Nanobody mutations against the molybdopterin synthase sulfur carrier subunit

The target is the molybdopterin synthase sulfur carrier subunit from Synergistota.

Target sequence: MIKVLFFASIRERTMEKETEVEGAPATMEALLRLLCTRYGPDFEAEVFDGGSLSSRLIILVNGRHIAHTGGPGTPLRDGDTVAVFPLIGGG

Starting nanobody, numbered sequentially along its chain: QLQLVESGGGLVQAGGSMRLSCAASGFSDDYIVGWHRQAPGKQRELVAKIEGSSTYYDDSVKGRFTISRDNTKNTVYLQMNSLKVEDTAVYYCAALKRYDEDGEFYWGQGTQVTVSS

Folding the sequences together gives this model.
Amino acid sequence: MIKVLFFASIRERTMEKETEVEGAPATMEALLRLLCTRYGPDFEAEVFDGGSLSSRLIILVNGRHIAHTGGPGTPLRDGDTVAVFPLIGGG
Amino acid sequence: QLQLVESGGGLVQAGGSMRLSCAASGFSDDYIVGWHRQAPGKQRELVAKIEGSSTYYDDSVKGRFTISRDNTKNTVYLQMNSLKVEDTAVYYCAALKRYDEDGEFYWGQGTQVTVSS
């Protein structure tokens, strides 16, 4: 079970604060692709830009930014907590 | 405070139709409104969402369900056609004010939809 937390404008795409994902998506990208099927194309457009992970998101796994854990290839395990934020800064 | 009132649930035969309503006196175009459902023992899932001119439907209901908004009545509707037994669930409306970073969801109490074979 992976817990996923949504913050700020991401909640507008999901209409919920959190969800749980059963199974074992092997990587962050696999998890995000699964969530795209759950929440639809508006969520997908928020997460991916031209097939690549959007630079306008902050994604944490157990409190660590995925840039430090392998980016889209970040491995995931049962019991992990993933947090998805929009980048809020700069105007 | 926004209080959401769902109505329109009940018992219906498979293949039938039903219309759910979600009303609140404080609704405005600023709110994104979604319908979620939860069957016994299952996770709550987003079924449909309306945001401005944009709508979303889960693949399991696409083509059968329609979400719409009537601003003159401060009401959002979920029209459910070609109902199946697997559509049986408690249906909740949820509302979120757009661009409110600290905004909380407003949830209705839920309305039971039961589809009999």
């Amino acid at each position: 079970m992976i817990k996923v937390l949504f913050f700020a404008s991401i909640r507008e795409r999901t209409m919920e604060k959190e969800t749980e994902v059963e199974g074992a998506p092997a990587t962050m990208e696999a998890l995000l692709r699964l969530l795209c099927t759950r929440y639809g194309p508006d969520f997908e457009a928020e997460v991916f830009d031209g097939g690549s992970l959007s630079s306008r998101l902050i994604i944490l796994v157990n409190g660590r930014h995925i840039a430090h854990t392998g980016g889209p290839g970040t491995p995931l395990r049962d019991g992990d907590t993933v947090a998805v934020f929009p980048l809020i800064g700069g105007g | 405070q926004l209080q959401l009132v769902e109505s329109g649930g009940g018992l219906v035969q498979a293949g039938g139709s039903m219309r759910l309503s979600c009303a609140a006196s404080g609704f405005s175009d600023d709110y994104i409104v979604g319908w979620h459902r939860q069957a016994p023992g299952k996770q709550r899932e987003l079924v449909a969402k309306i945001e401005g001119s944009s709508t979303y439907y889960d693949d399991s209901v696409k083509g059968r369900f329609t979400i719409s908004r009537d601003n003159t009545k401060n009401t959002v509707y979920l029209q459910m056609n070609s109902l199946k037994v697997e559509d049986t669930a408690v249906y909740y409306c949820a509302a979120l004010k757009r661009y409110d970073e600290d905004g909380e969801f407003y949830w209705g109490q839920g309305t039971q939809v039961t589809v009999s074979s």

Every structure and every effect on binding described here is a computed prediction, not a measurement.

Problem 1. Does the pair D58N and F105V reduce the starting binder's affinity for the target?

Solution. No, it greatly raises predicted affinity, and the variant becomes the incumbent, the design on which further mutations are made. In CDR3, Phe105 lies against target Arg11, Met15, Glu16 and Lys17, and the smaller valine keeps all but Met15. In CDR2, Asp58 grazes target Arg38, while Asn58 has no consistent partner. The binder's framework gains contacts with target Glu16, Arg38 and Tyr39. Less bulk may let it settle closer, but neither mutation is tested alone.

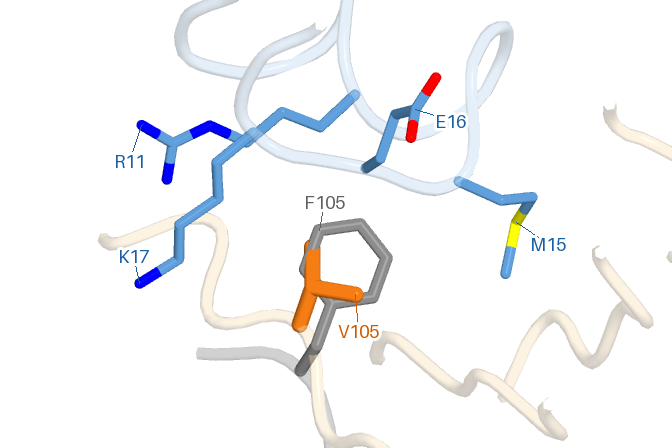
F105V, with the old side chain in gray, the new one in orange, and target Arg11, Met15, Glu16 and Lys17 in blue. In every panel, a dashed line is a polar contact in that particular model; the text goes by what most predictions agree on, which may be fewer bonds.

Problem 2. Predict the outcome of A94F with L96K on complex formation.

Solution. Complex formation is predicted to be strongly disfavoured. In the incumbent's CDR3, Ala94 just reaches target Met15, and Leu96 rests on target Arg11 and Glu12. The variant cannot be placed reliably, so its contacts are unknown. The ring may crowd Met15, and lysine may be repelled by Arg11.

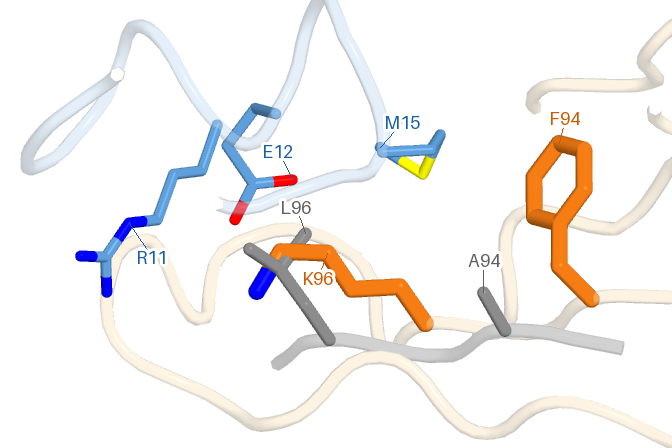
L96K and A94F beside target Arg11, Glu12 and Met15.

Problem 3. State whether A94M with V105I is favourable or unfavourable for binding.

Solution. Strongly unfavourable, by prediction. Both mutations add nonpolar bulk to CDR3, at position 94 beside target Met15 and at 105 against target Arg11, Glu16 and Lys17. No dependable complex emerges, so a shortage of room is only a possible reason.

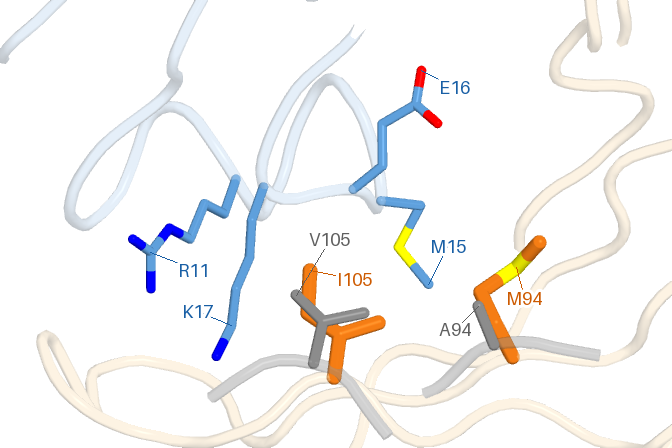
V105I and A94M with target Arg11, Met15, Glu16 and Lys17.

Problem 4. Does the I32N and L96D variant weaken or strengthen association with the target?

Solution. It greatly weakens the modelled association. Ile32 in CDR1 touches target Glu12 and Met15, whereas asparagine keeps only Met15. Asp96 exchanges leucine's packing on target Arg11 and Glu12 for a salt bridge to Arg11 and contact with Met15. Binder Lys49 also loses its hydrogen bond to the Glu12 backbone. The new charge pair apparently cannot repay the loss of nonpolar cover.

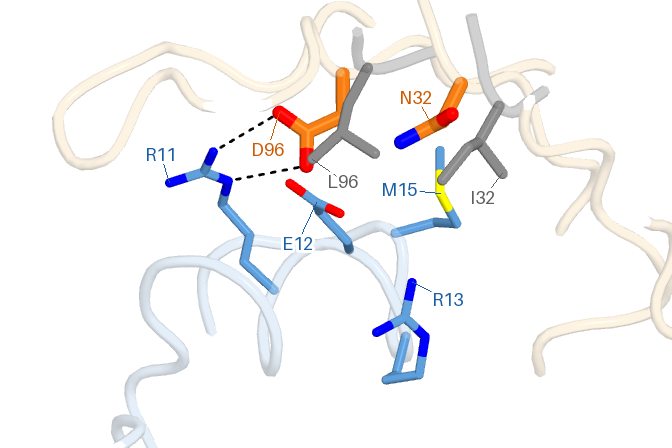
L96D and I32N near target Arg11, Glu12, Arg13 and Met15.

Problem 5. Is the nanobody a worse binder than the incumbent after V33I and G103W?

Solution. No, it is predicted to bind better, and both mutations are kept. Gly103 in CDR3 offers only a backbone hydrogen bond to target Arg11. Tryptophan retains it and spreads its broad ring over target Ala8, Ser9, Arg11 and Glu12. Position 33 in CDR1 only brushes target Met15, before and after. Among other shifts, binder Lys49 gains a salt bridge to target Asp42. The added ring is the likelier cause, although it is not isolated.

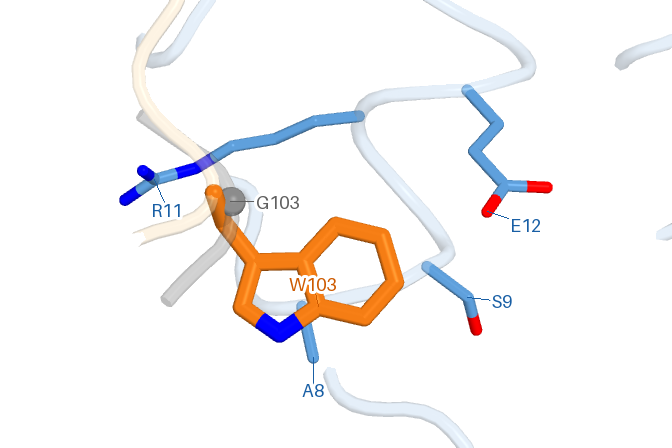
G103W with target Ala8, Ser9, Arg11 and Glu12.

Problem 6. Is binding better after I32M and L96F, or not?

Solution. Not better; it is predicted to be far worse. Binder Ile32 and Leu96 both sit against target Glu12 and Met15, with Leu96 also reaching Arg11. Their replacements are nonpolar too, yet yield no trustworthy binding geometry, suggesting that shape matters here as well as hydrophobicity.

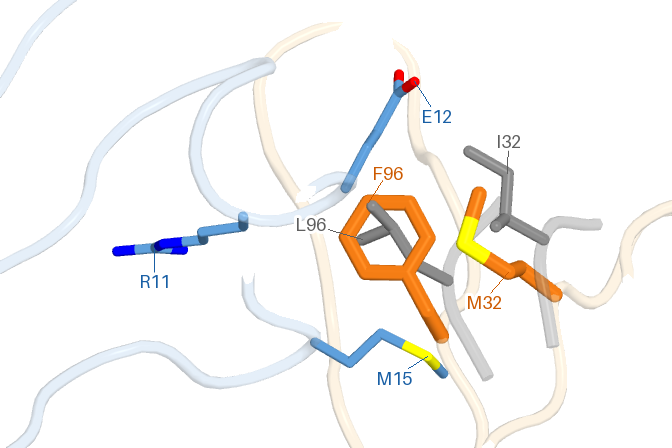
L96F and I32M beside target Arg11, Glu12 and Met15.

Problem 7. Does K49F with Y56L reduce the binder's affinity?

Solution. Yes, predicted affinity falls sharply. In CDR2, Lys49 hydrogen-bonds to the backbone of target Glu12, leans on Met15 and pairs with Asp42, despite the like charge of target Arg13 nearby. Binder Tyr56 also rests on Asp42. The variant's placement is uncertain, but phenylalanine can supply neither of lysine's polar links.

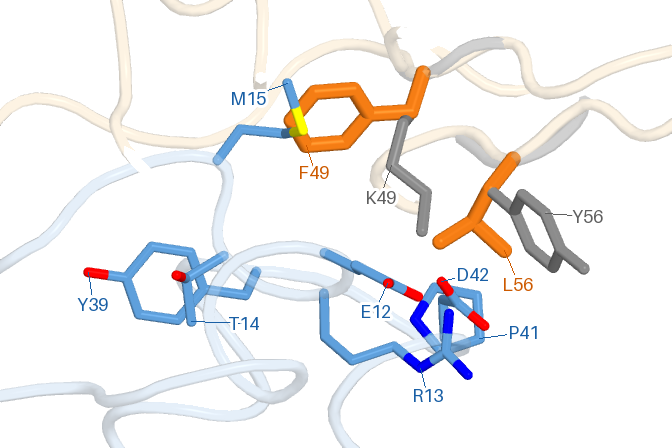
K49F and Y56L laid onto the earlier design's pose, with target residues including Glu12, Met15 and Asp42.

Problem 8. Predict the outcome of Y56K with R98Y on complex formation.

Solution. It is predicted to be strongly disfavoured. Lys56 keeps tyrosine's contact with target Asp42 and adds a salt bridge. In CDR3, Arg98 skims target Glu12, while Tyr98 finds no lasting partner. Binder Asp102 gains a salt bridge to target Arg11, but binder Val105 leaves target Met15 and Glu16. Lost packing may outweigh the added charge pairs.

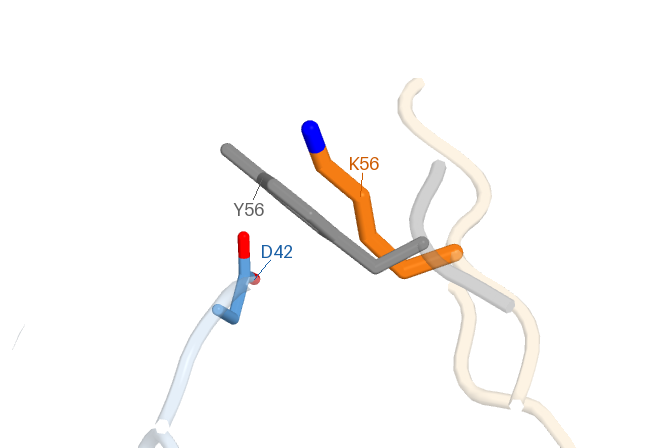
Y56K beside target Asp42.

Problem 9. State whether K49F with R98Y is favourable or unfavourable for binding.

Solution. Very unfavourable in the prediction, with no credible complex. The binder gives up the lysine that links to target Glu12 and Asp42, and an arginine lightly touching Glu12. Both mutations have appeared in other losing pairs, so their shares cannot be separated.

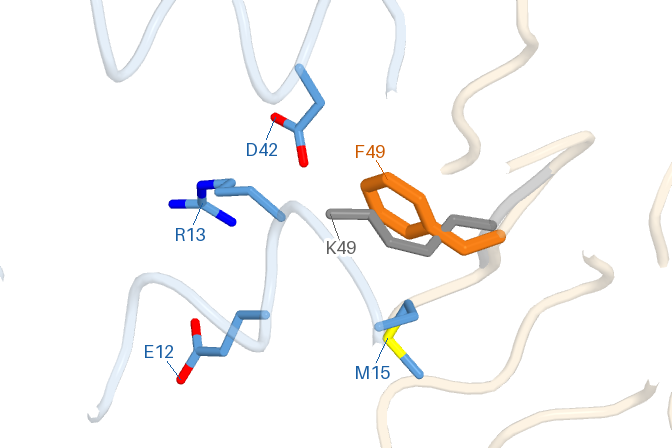
K49F laid onto the earlier design's pose, with target Glu12, Arg13, Met15 and Asp42.

Problem 10. Does the E51H and R98T variant weaken or strengthen the association?

Solution. It does neither appreciably in the model, and the incumbent stays. Glu51 in CDR2 forms a salt bridge with target Arg13 but lies near the target's acidic Glu12 and Asp42. Histidine makes no stable contact, so losing both attraction and repulsion may balance out. Thr98, like the arginine, only grazes Glu12.

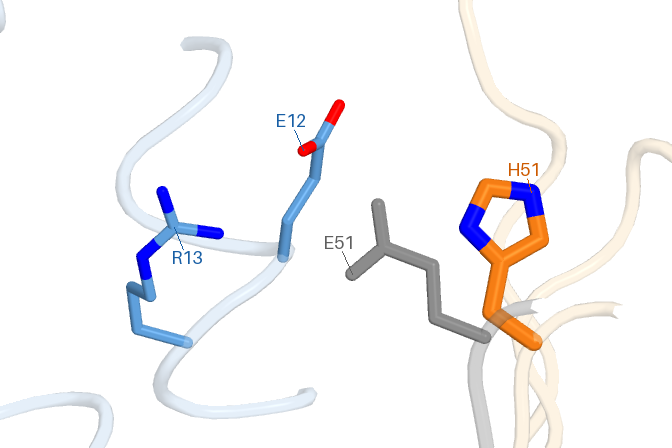
E51H near target Glu12 and Arg13.

Problem 11. Is the nanobody a worse binder than the incumbent after G34E and R98Q?

Solution. Yes, it is expected to bind far worse, and its position on the target is unresolved. Gly34 in CDR1 lies at the edge of target Met15, and binder Arg98 at the edge of target Glu12. Since position 98 accepts threonine in trial 10, suspicion falls more on a charged side chain replacing glycine beside nonpolar Met15.

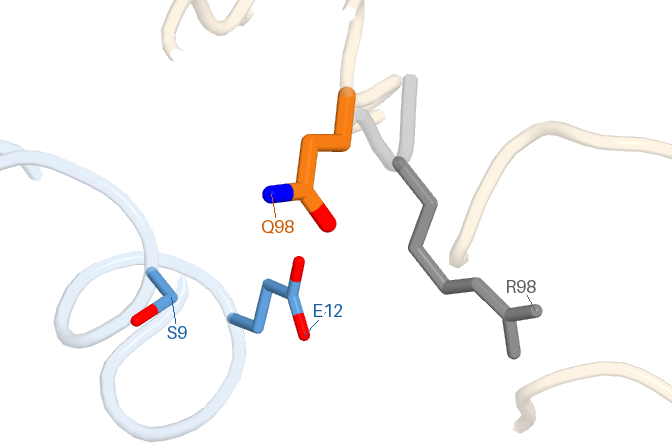
R98Q laid onto the earlier design's pose, with target Ser9 and Glu12.

Problem 12. Is binding better after K49H and Y56K, or not?

Solution. No, computed binding is much worse. Both original residues contact target Asp42, and no reliable structure shows what their replacements do. Histidine is shorter than lysine and mostly uncharged, so it may fail to span target Glu12 and Asp42. A lysine at 56 does not rescue the pair.

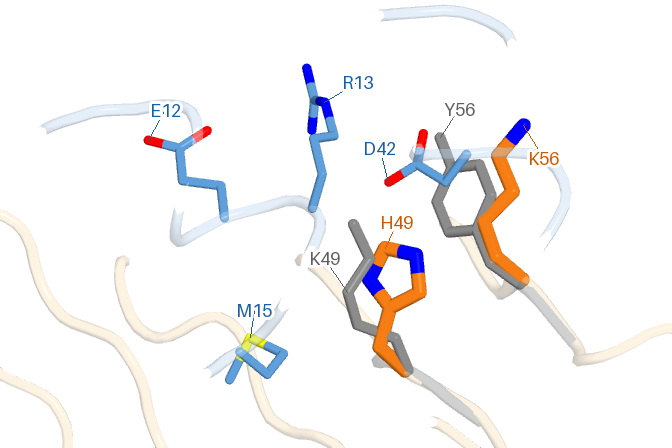
K49H and Y56K laid onto the earlier design's pose, with target Glu12, Arg13, Met15 and Asp42.

Problem 13. Does I32H with K49W reduce the binder's affinity?

Solution. Yes, it greatly reduces predicted affinity. Binder Ile32 and Lys49 both meet target Glu12 and Met15. The variant has no convincing fit, perhaps because rigid rings suit this spot poorly and tryptophan cannot form the salt bridge to target Asp42.

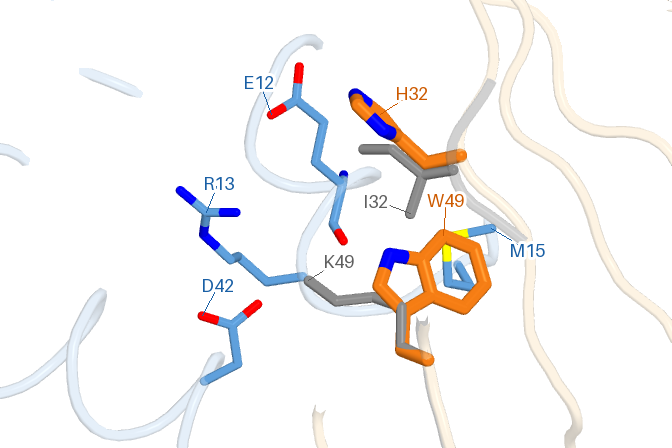
K49W and I32H laid onto the earlier design's pose, with target Glu12, Arg13, Met15 and Asp42.

Problem 14. Predict the outcome of G34E with E104D on complex formation.

Solution. It is predicted to be heavily disfavoured, and the new contacts cannot be read with confidence. Glu104 in CDR3 forms a salt bridge with target Lys17, which the shorter aspartate may struggle to reach. However, G34E again puts a charge near target Met15 and could account for the loss itself.

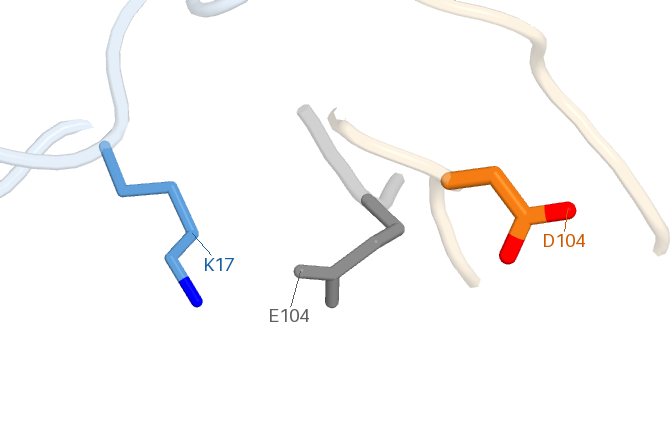
E104D laid onto the earlier design's pose, with target Lys17.

Problem 15. State whether W103G with V105M is favourable or unfavourable for binding.

Solution. Strongly unfavourable as modelled, with no dependable placement. Glycine removes the ring covering target Ala8, Ser9, Arg11 and Glu12, while methionine lengthens a side chain now facing target Met15, Glu16 and Lys17. Earlier designs dock with Gly103, so methionine may well add to the damage.

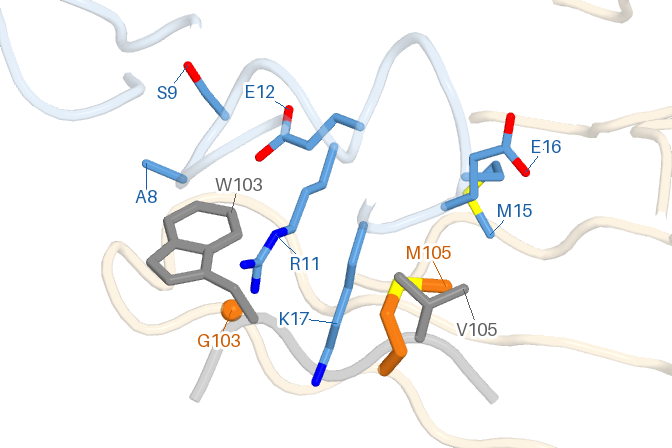
W103G and V105M with target Ala8, Ser9, Arg11, Glu12, Met15, Glu16 and Lys17.

Problem 16. Does the E51D and D100L variant weaken or strengthen the association?

Solution. It strengthens the predicted association and becomes the incumbent. The shorter Asp51 gives up the salt bridge to target Arg13 but also withdraws from target Glu12 and Asp42. Position 100 in CDR3 has no persistent contact in either form. Elsewhere, binder Gln43, Tyr99 and Asp102 gain hydrogen bonds to target Arg38, Gly91 and Arg11, respectively. Relief of repulsion may help, but His51 offers that too in trial 10 without a gain, so the local contacts do not fully explain the result.

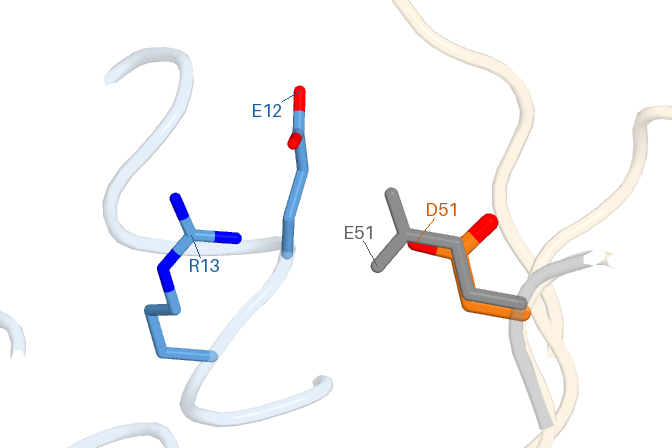
E51D near target Glu12 and Arg13.

Problem 17. Is the nanobody a worse binder than the incumbent after A94L and V105Y?

Solution. Yes, it is predicted to bind far worse. Leu94 presses on target Met15, which alanine hardly reaches. Tyr105 keeps valine's contacts, adds target Arg11 and hydrogen-bonds to the target Glu16 backbone. However, framework His36 loses its packing and hydrogen bond with Met15, bonding to target Thr14 instead, and binder Leu96 leaves Arg11. The larger residues seem to gain contacts at their neighbours' expense.

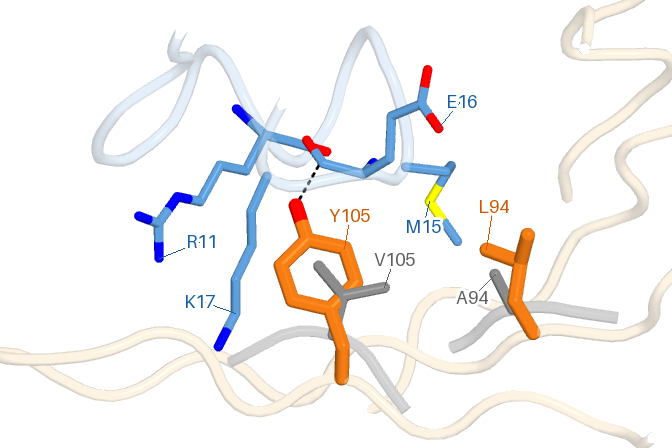
V105Y and A94L with target Arg11, Met15, Glu16 and Lys17.

Problem 18. Is binding better after G34I and Y56H, or not?

Solution. Not better; predicted binding is far worse, with no well-defined complex. Isoleucine adds bulk where Gly34 borders target Met15, and histidine replaces the tyrosine lying on target Asp42. Both charged and nonpolar replacements of Gly34 accompany losses, hinting at limited space, though Y56H may contribute.

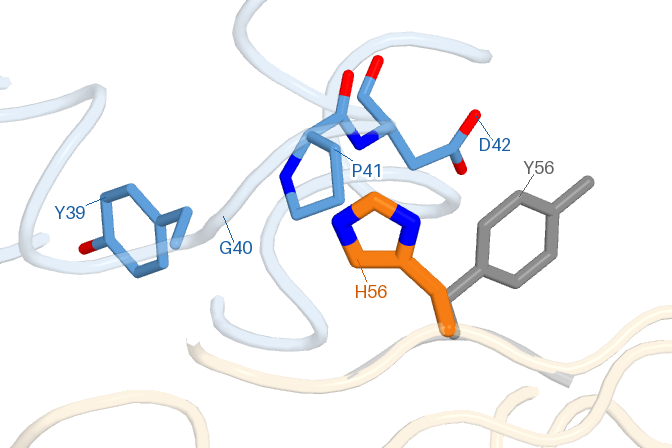
Y56H laid onto the earlier design's pose, with target Tyr39, Gly40, Pro41 and Asp42.

The best design overall comes from trial 16. It carries V33I, E51D, D58N, D100L, G103W and F105V, has a confidently modelled interface, and is predicted to bind far better than the start.

Final sequence: QLQLVESGGGLVQAGGSMRLSCAASGFSDDYIIGWHRQAPGKQRELVAKIDGSSTYYNDSVKGRFTISRDNTKNTVYLQMNSLKVEDTAVYYCAALKRYLEDWEVYWGQGTQVTVSS

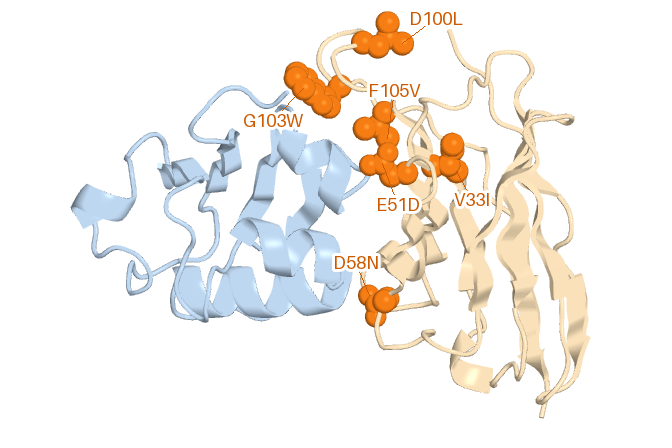
The whole final complex, with the target in pale blue, the binder in pale orange and the side chains that differ from the start as orange spheres.

The predictions favour a binder that fits closely around target Met15 and the neighbouring Arg11 and Glu12. That means branched nonpolar side chains at binder Ile32 and Leu96, a compact Val105 and a broad aromatic Trp103, with framework His36 and Leu46 also meeting Met15. Binder positions 34 and 94 appear best left small.

Around this core, they favour the binder's long, positive Lys49 linking the target Glu12 backbone to Asp42, its Tyr56 resting on Asp42, and its acidic Glu104 facing target Lys17. In the final model, binder Gln43, Leu46 and Asn58 hydrogen-bond to target Arg38, while binder position 51 needs no salt bridge.

The predictions argue against replacing Lys49, crowding target Met15, or trading established packing for new salt bridges. Because every trial pairs two mutations, these preferences remain inferences, firmest where several different replacements point the same way.